Student: The target is a Vibrio HipA N-terminal subdomain 1 domain-containing protein: MSKLQQLDVFIGTNTKLGRLILPIGTETEFSFIYEDEWKHTGFPISPHIPFDDQASPRSIENYLRKLLPEGEAFEEMIQNTTISKNNTFGLIRKLGAETSGELSCKGKR

The starting nanobody, numbered sequentially, is: QVQLVESGGGLVQAGGSLRLSCAASGSISNYIILGWYRQAPGKQRELVAAIVSDGQIYYADSVKGRFTLSRDNAKNTVYLQMNSLKPEDTAVYYCNVQRLRSYWGQGTQVTVSS

This is the structural model for those sequences.
């Protein structure tokens, strides 16, 4: 039995392309699993996160950090939360929850 | 906040060409997808062409070889060159920038007459 945190990742208006997974008790052991349907009809979101679902935790985290705000916007975000600037998953989850419809946060499923 | 404005749509005969432009009000440097979708009446919005992270470009099979996606970073503008247009390309074309959320333009109508 494993306990984990998960976010569903969407593209466009409503197409689920995959899931970002982080086991509870770690901040860096990311996995990214593509939806089978997306593997048939779509493309990898990065050449460093291929369709074999074996992308390294580092490759996944590097991708996620590119989605965070830059410069002053990032500093303002950090000042307004208790989430560490090094907690990539927590920051992504917070930003996803604050935007309508682009990401959903799912625990234990 | 990023605002997107499409232009370049219109009426064209089959076999013709159009170039769509999408001007962004801010930087378009951090994205999952940067590109174009289209929506024909009664159909769902579909991806046409996209630049993904690291600059790779993907095209829907229905437009591959006919459409070319490009960008001008100095102008924060994305272009879609559409050649050899067919009636089935008739749709509203939407510019899209997606990071954690999607930003969409208002759309520009492309109508291809037979």
């Amino acid at each position: 039995m494993s306990k984990l945190q998960q976010l569903d990742v969407f593209i466009g208006t409503n197409t689920k392309l995959g899931r970002l997974i982080l086991p509870i008790g770690t901040e860096t052991e990311f996995s990214f699993i593509y939806e089978d349907e997306w593997k048939h009809t779509g493309f990898p979101i990065s050449p460093h996160i291929p369709f074999d679902d074996q992308a390294s935790p580092r490759s996944i985290e590097n991708y996620l950090r590119k989605l965070l705000p830059e410069g002053e916007a990032f500093e303002e975000m950090i000042q307004n939360t208790t989430i560490s600037k090094n907690n990539t998953f927590g920051l992504i989850r917070k930003l996803g929850a604050e935007t309508s419809g682009e990401l959903s946060c799912k625990g234990k499923r | 906040q990023v605002q997107l404005v499409e232009s370049g749509g219109g009426l064209v005969q089959a076999g013709g060409s159009l170039r769509l432009s999408c001007a962004a009000s801010g930087s378009i440097s951090n994205y999952i997808i940067l590109g174009w979708y289209r929506q024909a009446p009664g159909k769902q919005r579909e991806l046409v062409a996209a630049i993904v992270s690291d600059g790779q470009i993907y095209y829907a099979d229905s437009v591959k070889g006919r459409f070319t996606l490009s960008r001008d970073n100095a102008k924060n503008t994305v272009y879609l060159q559409m050649n050899s247009l067919k009636p089935e390309d008739t749709a509203v074309y939407y510019c899209n920038v997606q990071r954690l959320r999607s930003y969409w333009g208002q759309g520009t109508q492309v109508t291809v007459s037979s």

Tutor: All structures and outcomes here are a model's predictions, plausible but never checked by experiment.

Student: The first variant combines D54W and Y58M in the binder's CDR2. D54 touches the target's P47 and forms a salt bridge with its K66, while Y58 rests on its F43 and P44. What happens?

Tutor: By the model, binding is about as likely as before, so the starting design remains the current lead. W54 lies along the target's P44, S46 and P47, and M58 keeps F43. New nonpolar contact may offset the lost salt bridge.

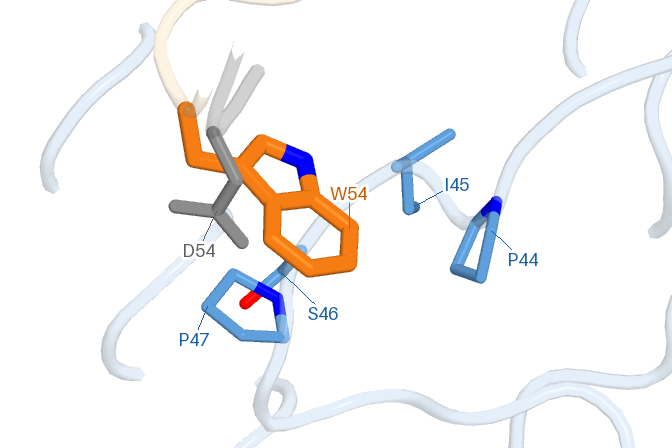
D54W beside target P44 to P47, with the old binder laid onto the new pose; old side chains are gray, new ones orange and target residues blue. Here and below, any dashes link polar atoms that lie close in one sampled model; some don't hold up in repeat predictions, and the text doesn't count them.

Student: What about Y58I alone, replacing the ring that covers the target's F43 and P44?

Tutor: It is far less likely to bind, and the model cannot place it reliably. Isoleucine branches right next to the backbone, a shape that may fit poorly here.

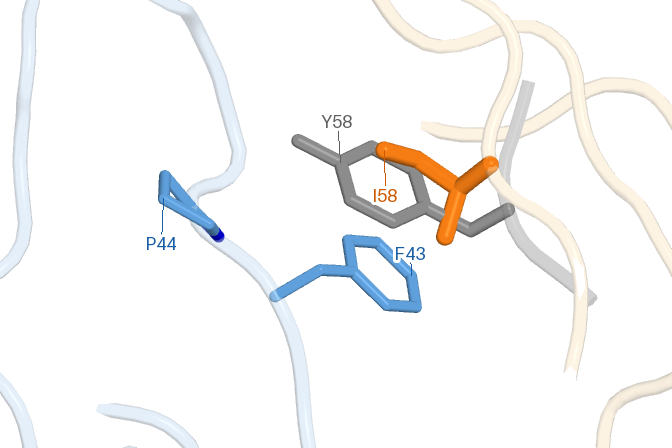
Y58I with target F43 and P44.

Student: Suppose D54W comes with V52T, at a CDR2 position touching the target's F43?

Tutor: The model finds this pair more likely to bind, making it the current lead. T52 keeps F43, W54 covers the target's I45, S46 and P47, and the binder's Y58 gains a hydrogen bond to the target's T41 backbone. The loop may sit better as a whole, though neither change can be credited separately.

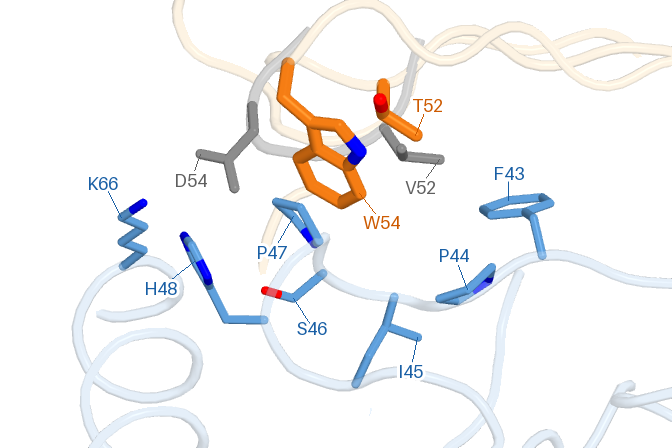
V52T and D54W near target F43 to H48 and K66.

Student: Y58 now has that hydrogen bond and lies over the target's T41, G42 and F43. What does Y58G do?

Tutor: The predicted chance of binding hardly moves, and the current lead stays. G58 only grazes F43, but the binder's I32 reaches the target's Y63, and CDR3 gains hydrogen bonds to the target's S104. These may compensate for the ring.

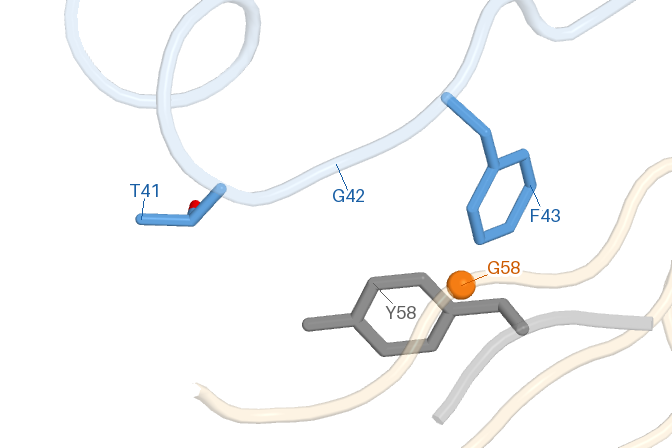
Y58G with target T41, G42 and F43.

Student: In CDR3, R101 leans on the target's T99. How does R101K compare?

Tutor: It is about as likely to bind, by the model, and is not kept. Lysine touches T99 too, so either long, positive side chain seems to serve.

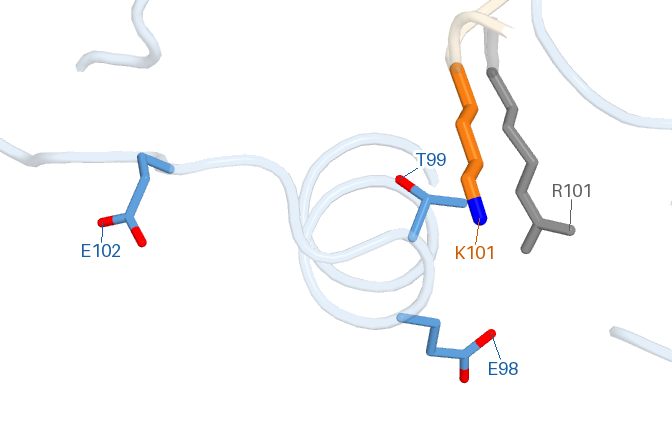
R101K with target E98, T99 and E102.

Student: Next come I33L, in CDR1 against the target's I11, and T52R, against its F43.

Tutor: Binding becomes far less likely in the model, which finds no dependable arrangement. A long, charged arginine may crowd F43, but the reshaped side chain at binder position 33 could also be responsible.

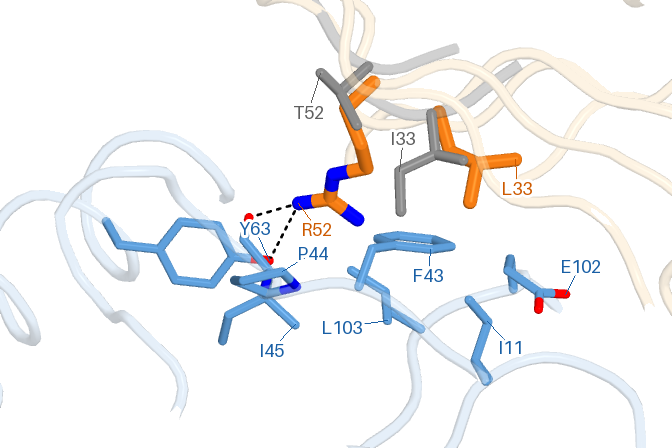
I33L and T52R amid target residues including I11, F43 and Y63.

Student: And Y58H, changing the ring that contacts the target's T41, G42 and F43?

Tutor: This variant is more likely to bind, by the model, and becomes the current lead. Histidine retains the hydrogen bond to the T41 backbone and the contacts with G42 and F43. A smaller polar ring may fit more comfortably, but such similar contacts don't explain the gain.

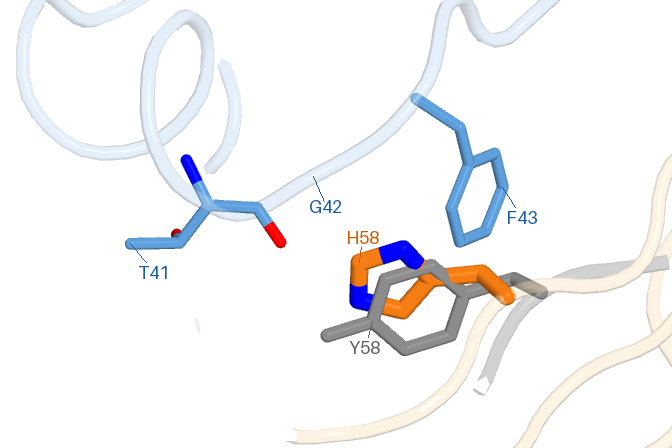
Y58H with target T41, G42 and F43.

Student: What if I33T puts a polar side chain where isoleucine meets the target's I11?

Tutor: The model rates it less likely to bind. T33 touches the target's F43 instead, and the binder's Q98 loses its hydrogen bond to the target's F10 backbone. Isoleucine's nonpolar contact probably helps hold the binder against this strand.

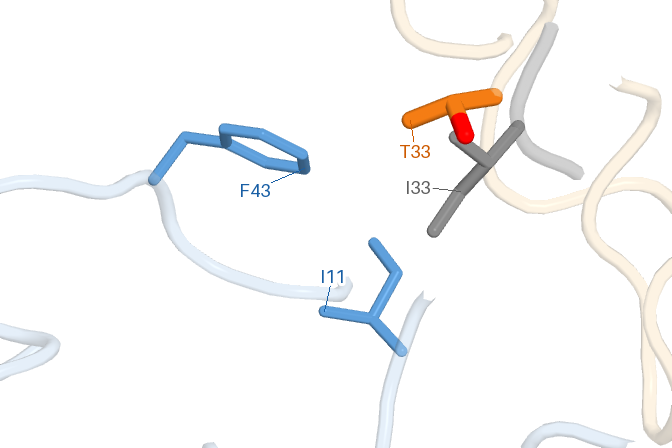
I33T with target I11 and F43.

Student: In CDR3, L100 touches the target's L67, L95 and C105, and its backbone hydrogen-bonds to the target's S104. How does L100I fare?

Tutor: Predicted binding is less likely, so the current lead stands. I100 keeps L67 and L95 and reaches the target's I92, but gives up C105 and S104. The different branching may shift the loop, at a cost that the rest of this design doesn't repay.

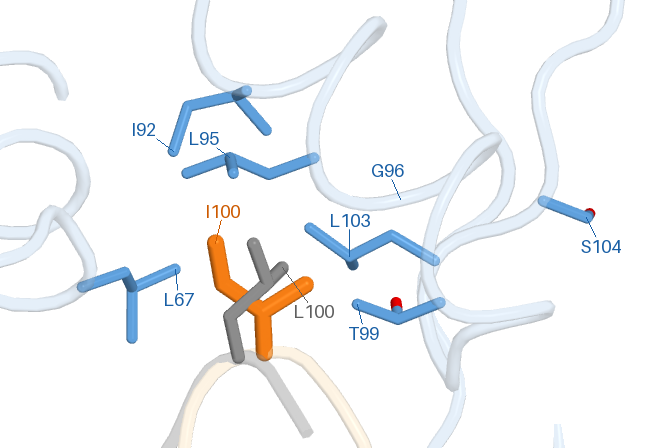
L100I among target residues including L67, I92, L95 and S104.

Student: Now L100I is paired with Y31F, at a CDR1 position with no consistent target contact.

Tutor: Again the model makes it less likely to bind than the current lead. F31 merely brushes the target's Y63 and L67, while I100 makes the same exchange as before. The phenylalanine apparently adds too little to compensate.

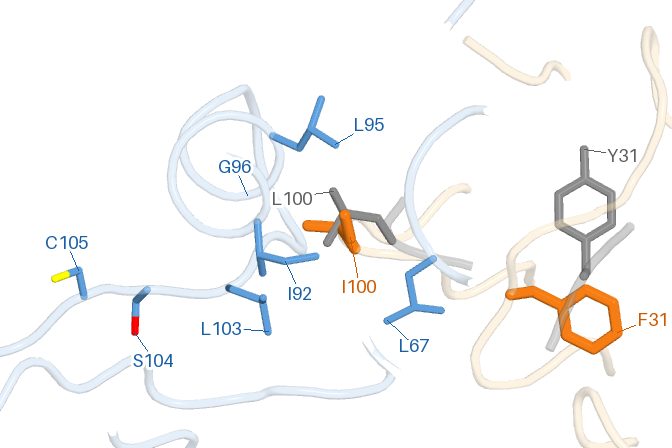
Y31F and L100I, with target residues including L67, I92 and L95.

Student: What about T52Y, beside the target's F43, with R99L in CDR3? R99 forms a salt bridge with the target's E70, touches its L67, and hydrogen-bonds to its K66 and L68 backbones and to S104.

Tutor: The pair is far less likely to bind, and the model settles on no clear placement. Leucine cannot reproduce arginine's polar side-chain bonds, and tyrosine may be too bulky at position 52. Either could be decisive.

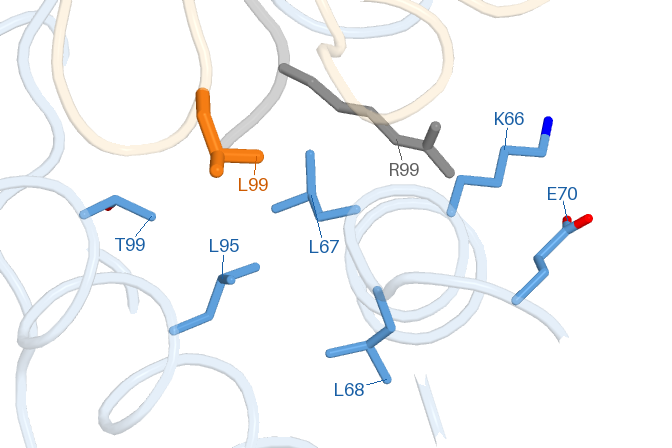
R99L with target residues including K66, L68 and E70.

Student: Another variant combines A50L, in CDR2 against the target's F43, with L100V, at the leucine touching its L67, L95 and C105.

Tutor: By the model, the likelihood of binding falls sharply. L50 touches both I11 and F43 on the target, while V100 keeps L67 and L95 but loses C105 and S104. Leucine may wedge the surfaces apart, or valine may be too short.

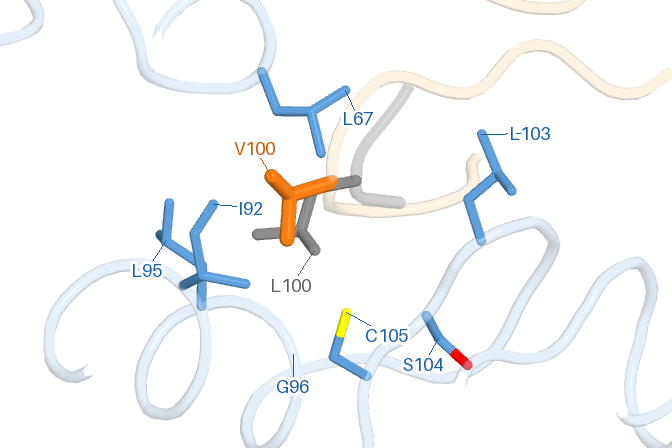
L100V with target residues including L67, L95 and C105.

Student: How about T52Y with Q56I? In CDR2, T52 contacts the target's F43, and Q56 only skims its F43 and P44.

Tutor: This is far less likely to bind in the model, with no trustworthy complex to inspect. Every variant with a large residue at 52 has behaved this way, suggesting limited room, though each carries another change.

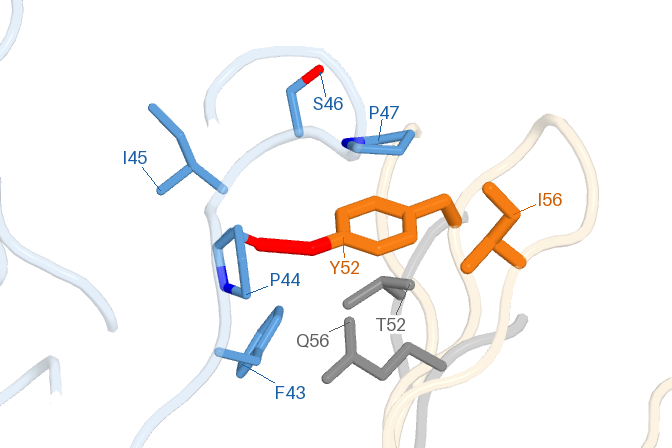
T52Y and Q56I near target F43 to P47.

Student: What does R99M do alone, at the arginine bonded to the target's E70 and its K66 and L68 backbones?

Tutor: It leaves the binder far less likely to bind, by the model. M99 makes no lasting target contact, and the binder's Q98 loses its bond to the target's F10. Methionine is long and flexible too, so arginine's charge and hydrogen-bond donors are probably what matter.

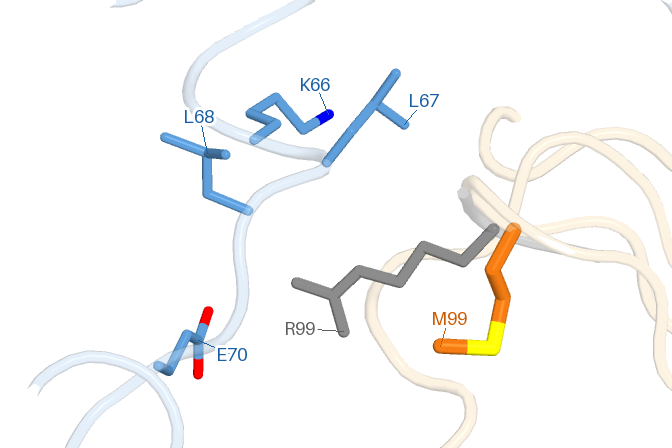
R99M with target K66, L67, L68 and E70.

Student: Suppose Q56I is combined with L100I, replacing the glutamine near the target's F43 and P44 and the leucine at its L67, L95, C105 and S104?

Tutor: Together they are more likely to bind, by the model, and this becomes the current lead. On the target, I56 rests against P47 and I100 meets L67, I92 and L95. The binder's W54 leaves I45 and reaches Y63 and K66. Since L100I alone was unfavorable, the gain presumably comes from Q56I or from the combination, perhaps through better nonpolar coverage around P47.

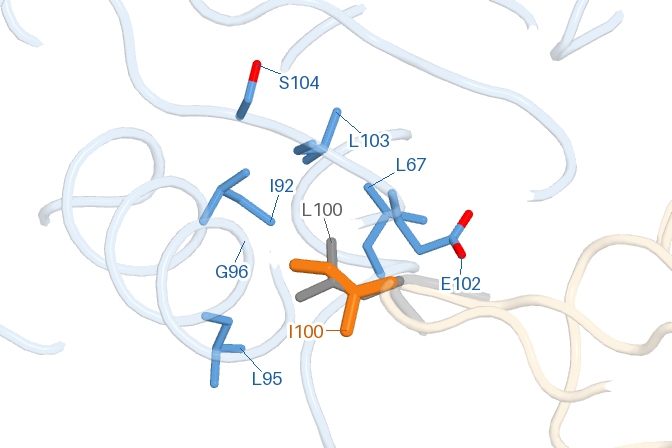
L100I with target residues including L67, I92 and L95.

Student: Next are H58V and I100S. H58 bonds to the target's T41 and touches G42 and F43, while I100 sits among its L67, I92 and L95.

Tutor: The model considers binding far less likely and gives no reliable position for the binder. Serine is small and polar for that hydrophobic patch, and valine branches like the isoleucine that fared badly at 58. Both may contribute.

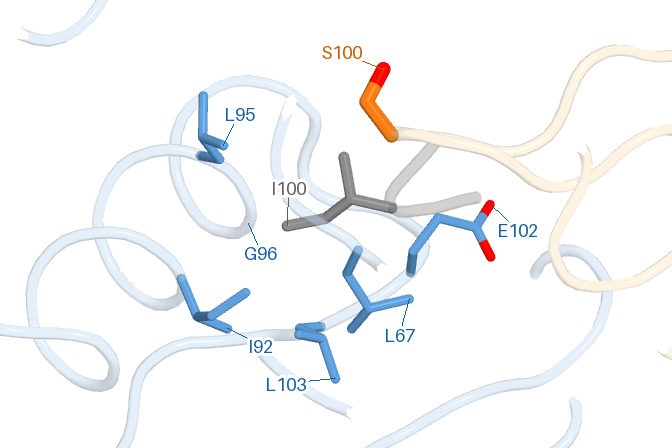
I100S near target L67, I92 and L95, with the variant laid onto the earlier design's pose.

Student: In CDR1, I32 contacts the target's K66 and L67. What comes of I32Y?

Tutor: It is far less likely to bind, according to the model. Y32 keeps both contacts and even hydrogen-bonds to the K66 backbone. However, the binder's W54 loses the target's Y63 and K66, and I56 loses P47, so the larger ring may displace CDR2.

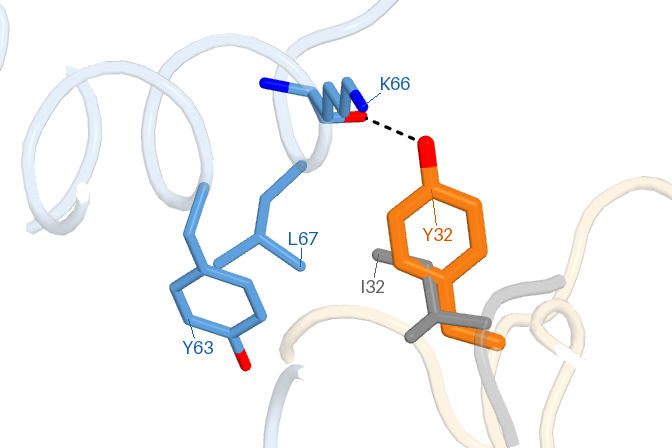
I32Y with target Y63, K66 and L67.

Student: What about I32W at that same site, with W54D replacing the tryptophan across the target's S46, P47, Y63 and K66?

Tutor: The modelled chance of binding drops steeply. W32 finds no stable contact, and D54 scarcely reaches P47 and K66, without its original salt bridge. Excess bulk at 32 and lost coverage at 54 are both plausible causes.

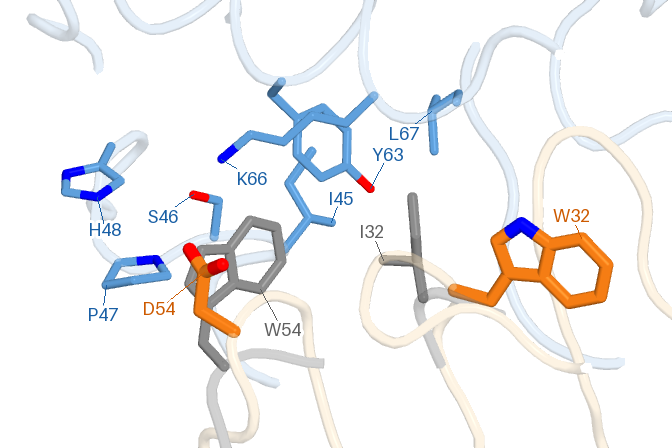
I32W and W54D near target residues including P47, Y63, K66 and L67.

Student: And I32T, for the isoleucine against the target's K66 and L67?

Tutor: By the model, that is less likely to bind. T32 holds L67 but loses K66, suggesting that threonine is too small or polar to cover the site.

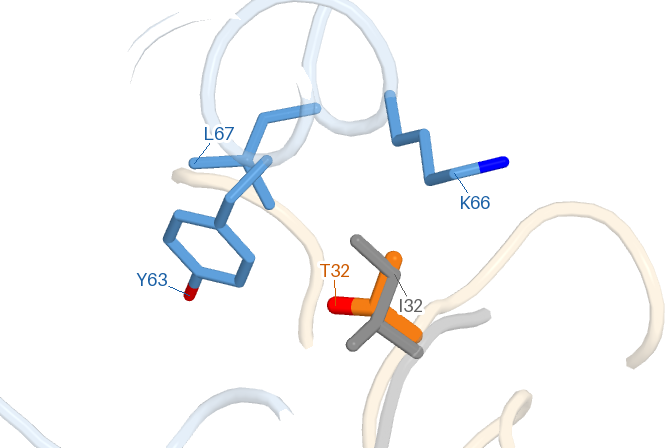
I32T with target Y63, K66 and L67.

Student: Which design comes out best overall?

Tutor: The current lead, carrying V52T, D54W, Q56I, Y58H and L100I. By the model it is far more likely to bind than the start, although its interface is predicted with only moderate confidence. Its sequence is: QVQLVESGGGLVQAGGSLRLSCAASGSISNYIILGWYRQAPGKQRELVAAITSWGIIHYADSVKGRFTLSRDNAKNTVYLQMNSLKPEDTAVYYCNVQRIRSYWGQGTQVTVSS

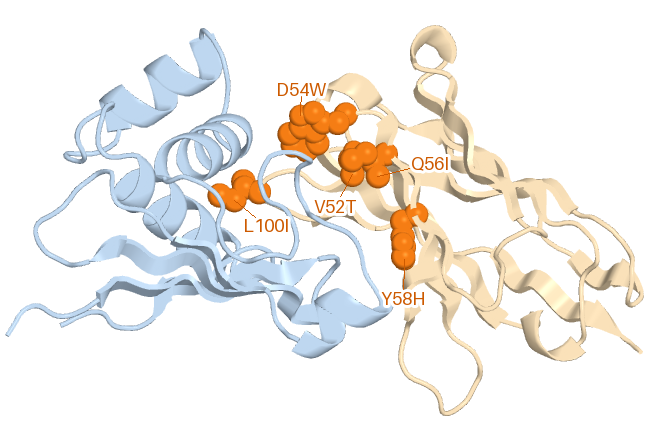
The final complex, with the target pale blue, the binder pale orange and side chains that differ from the start as orange spheres.

Student: So what does this target want from a binder?

Tutor: In CDR3, the predictions favor arginine at 99, pairing with the target's E70 and the backbone around K66 and L68. Position 100 suits leucine or isoleucine against the target's L67 and L95, depending on the rest of the binder, while 101 accepts arginine or lysine.

In CDR1, they favor isoleucine at both 32 and 33, against the target's K66 and L67 and its I11, respectively. The binder's Q98, Y37 and W104 also hydrogen-bond to the target's F10 to T13 stretch, though their importance is untested.

In CDR2, they favor small residues at 50 and 52 beside the target's F43, and tryptophan at 54 and isoleucine at 56 around its P47, all on evidence from paired changes. Histidine does best at 58, bonding to the target's T41 backbone, although glycine is tolerated.

The predictions argue against nonpolar replacements at binder position 99, large rings at 32 and threonine at 32 or 33. Isoleucine at 58 is also disfavored, as probably are valine there, bulk at 50 or 52, and short side chains at 100.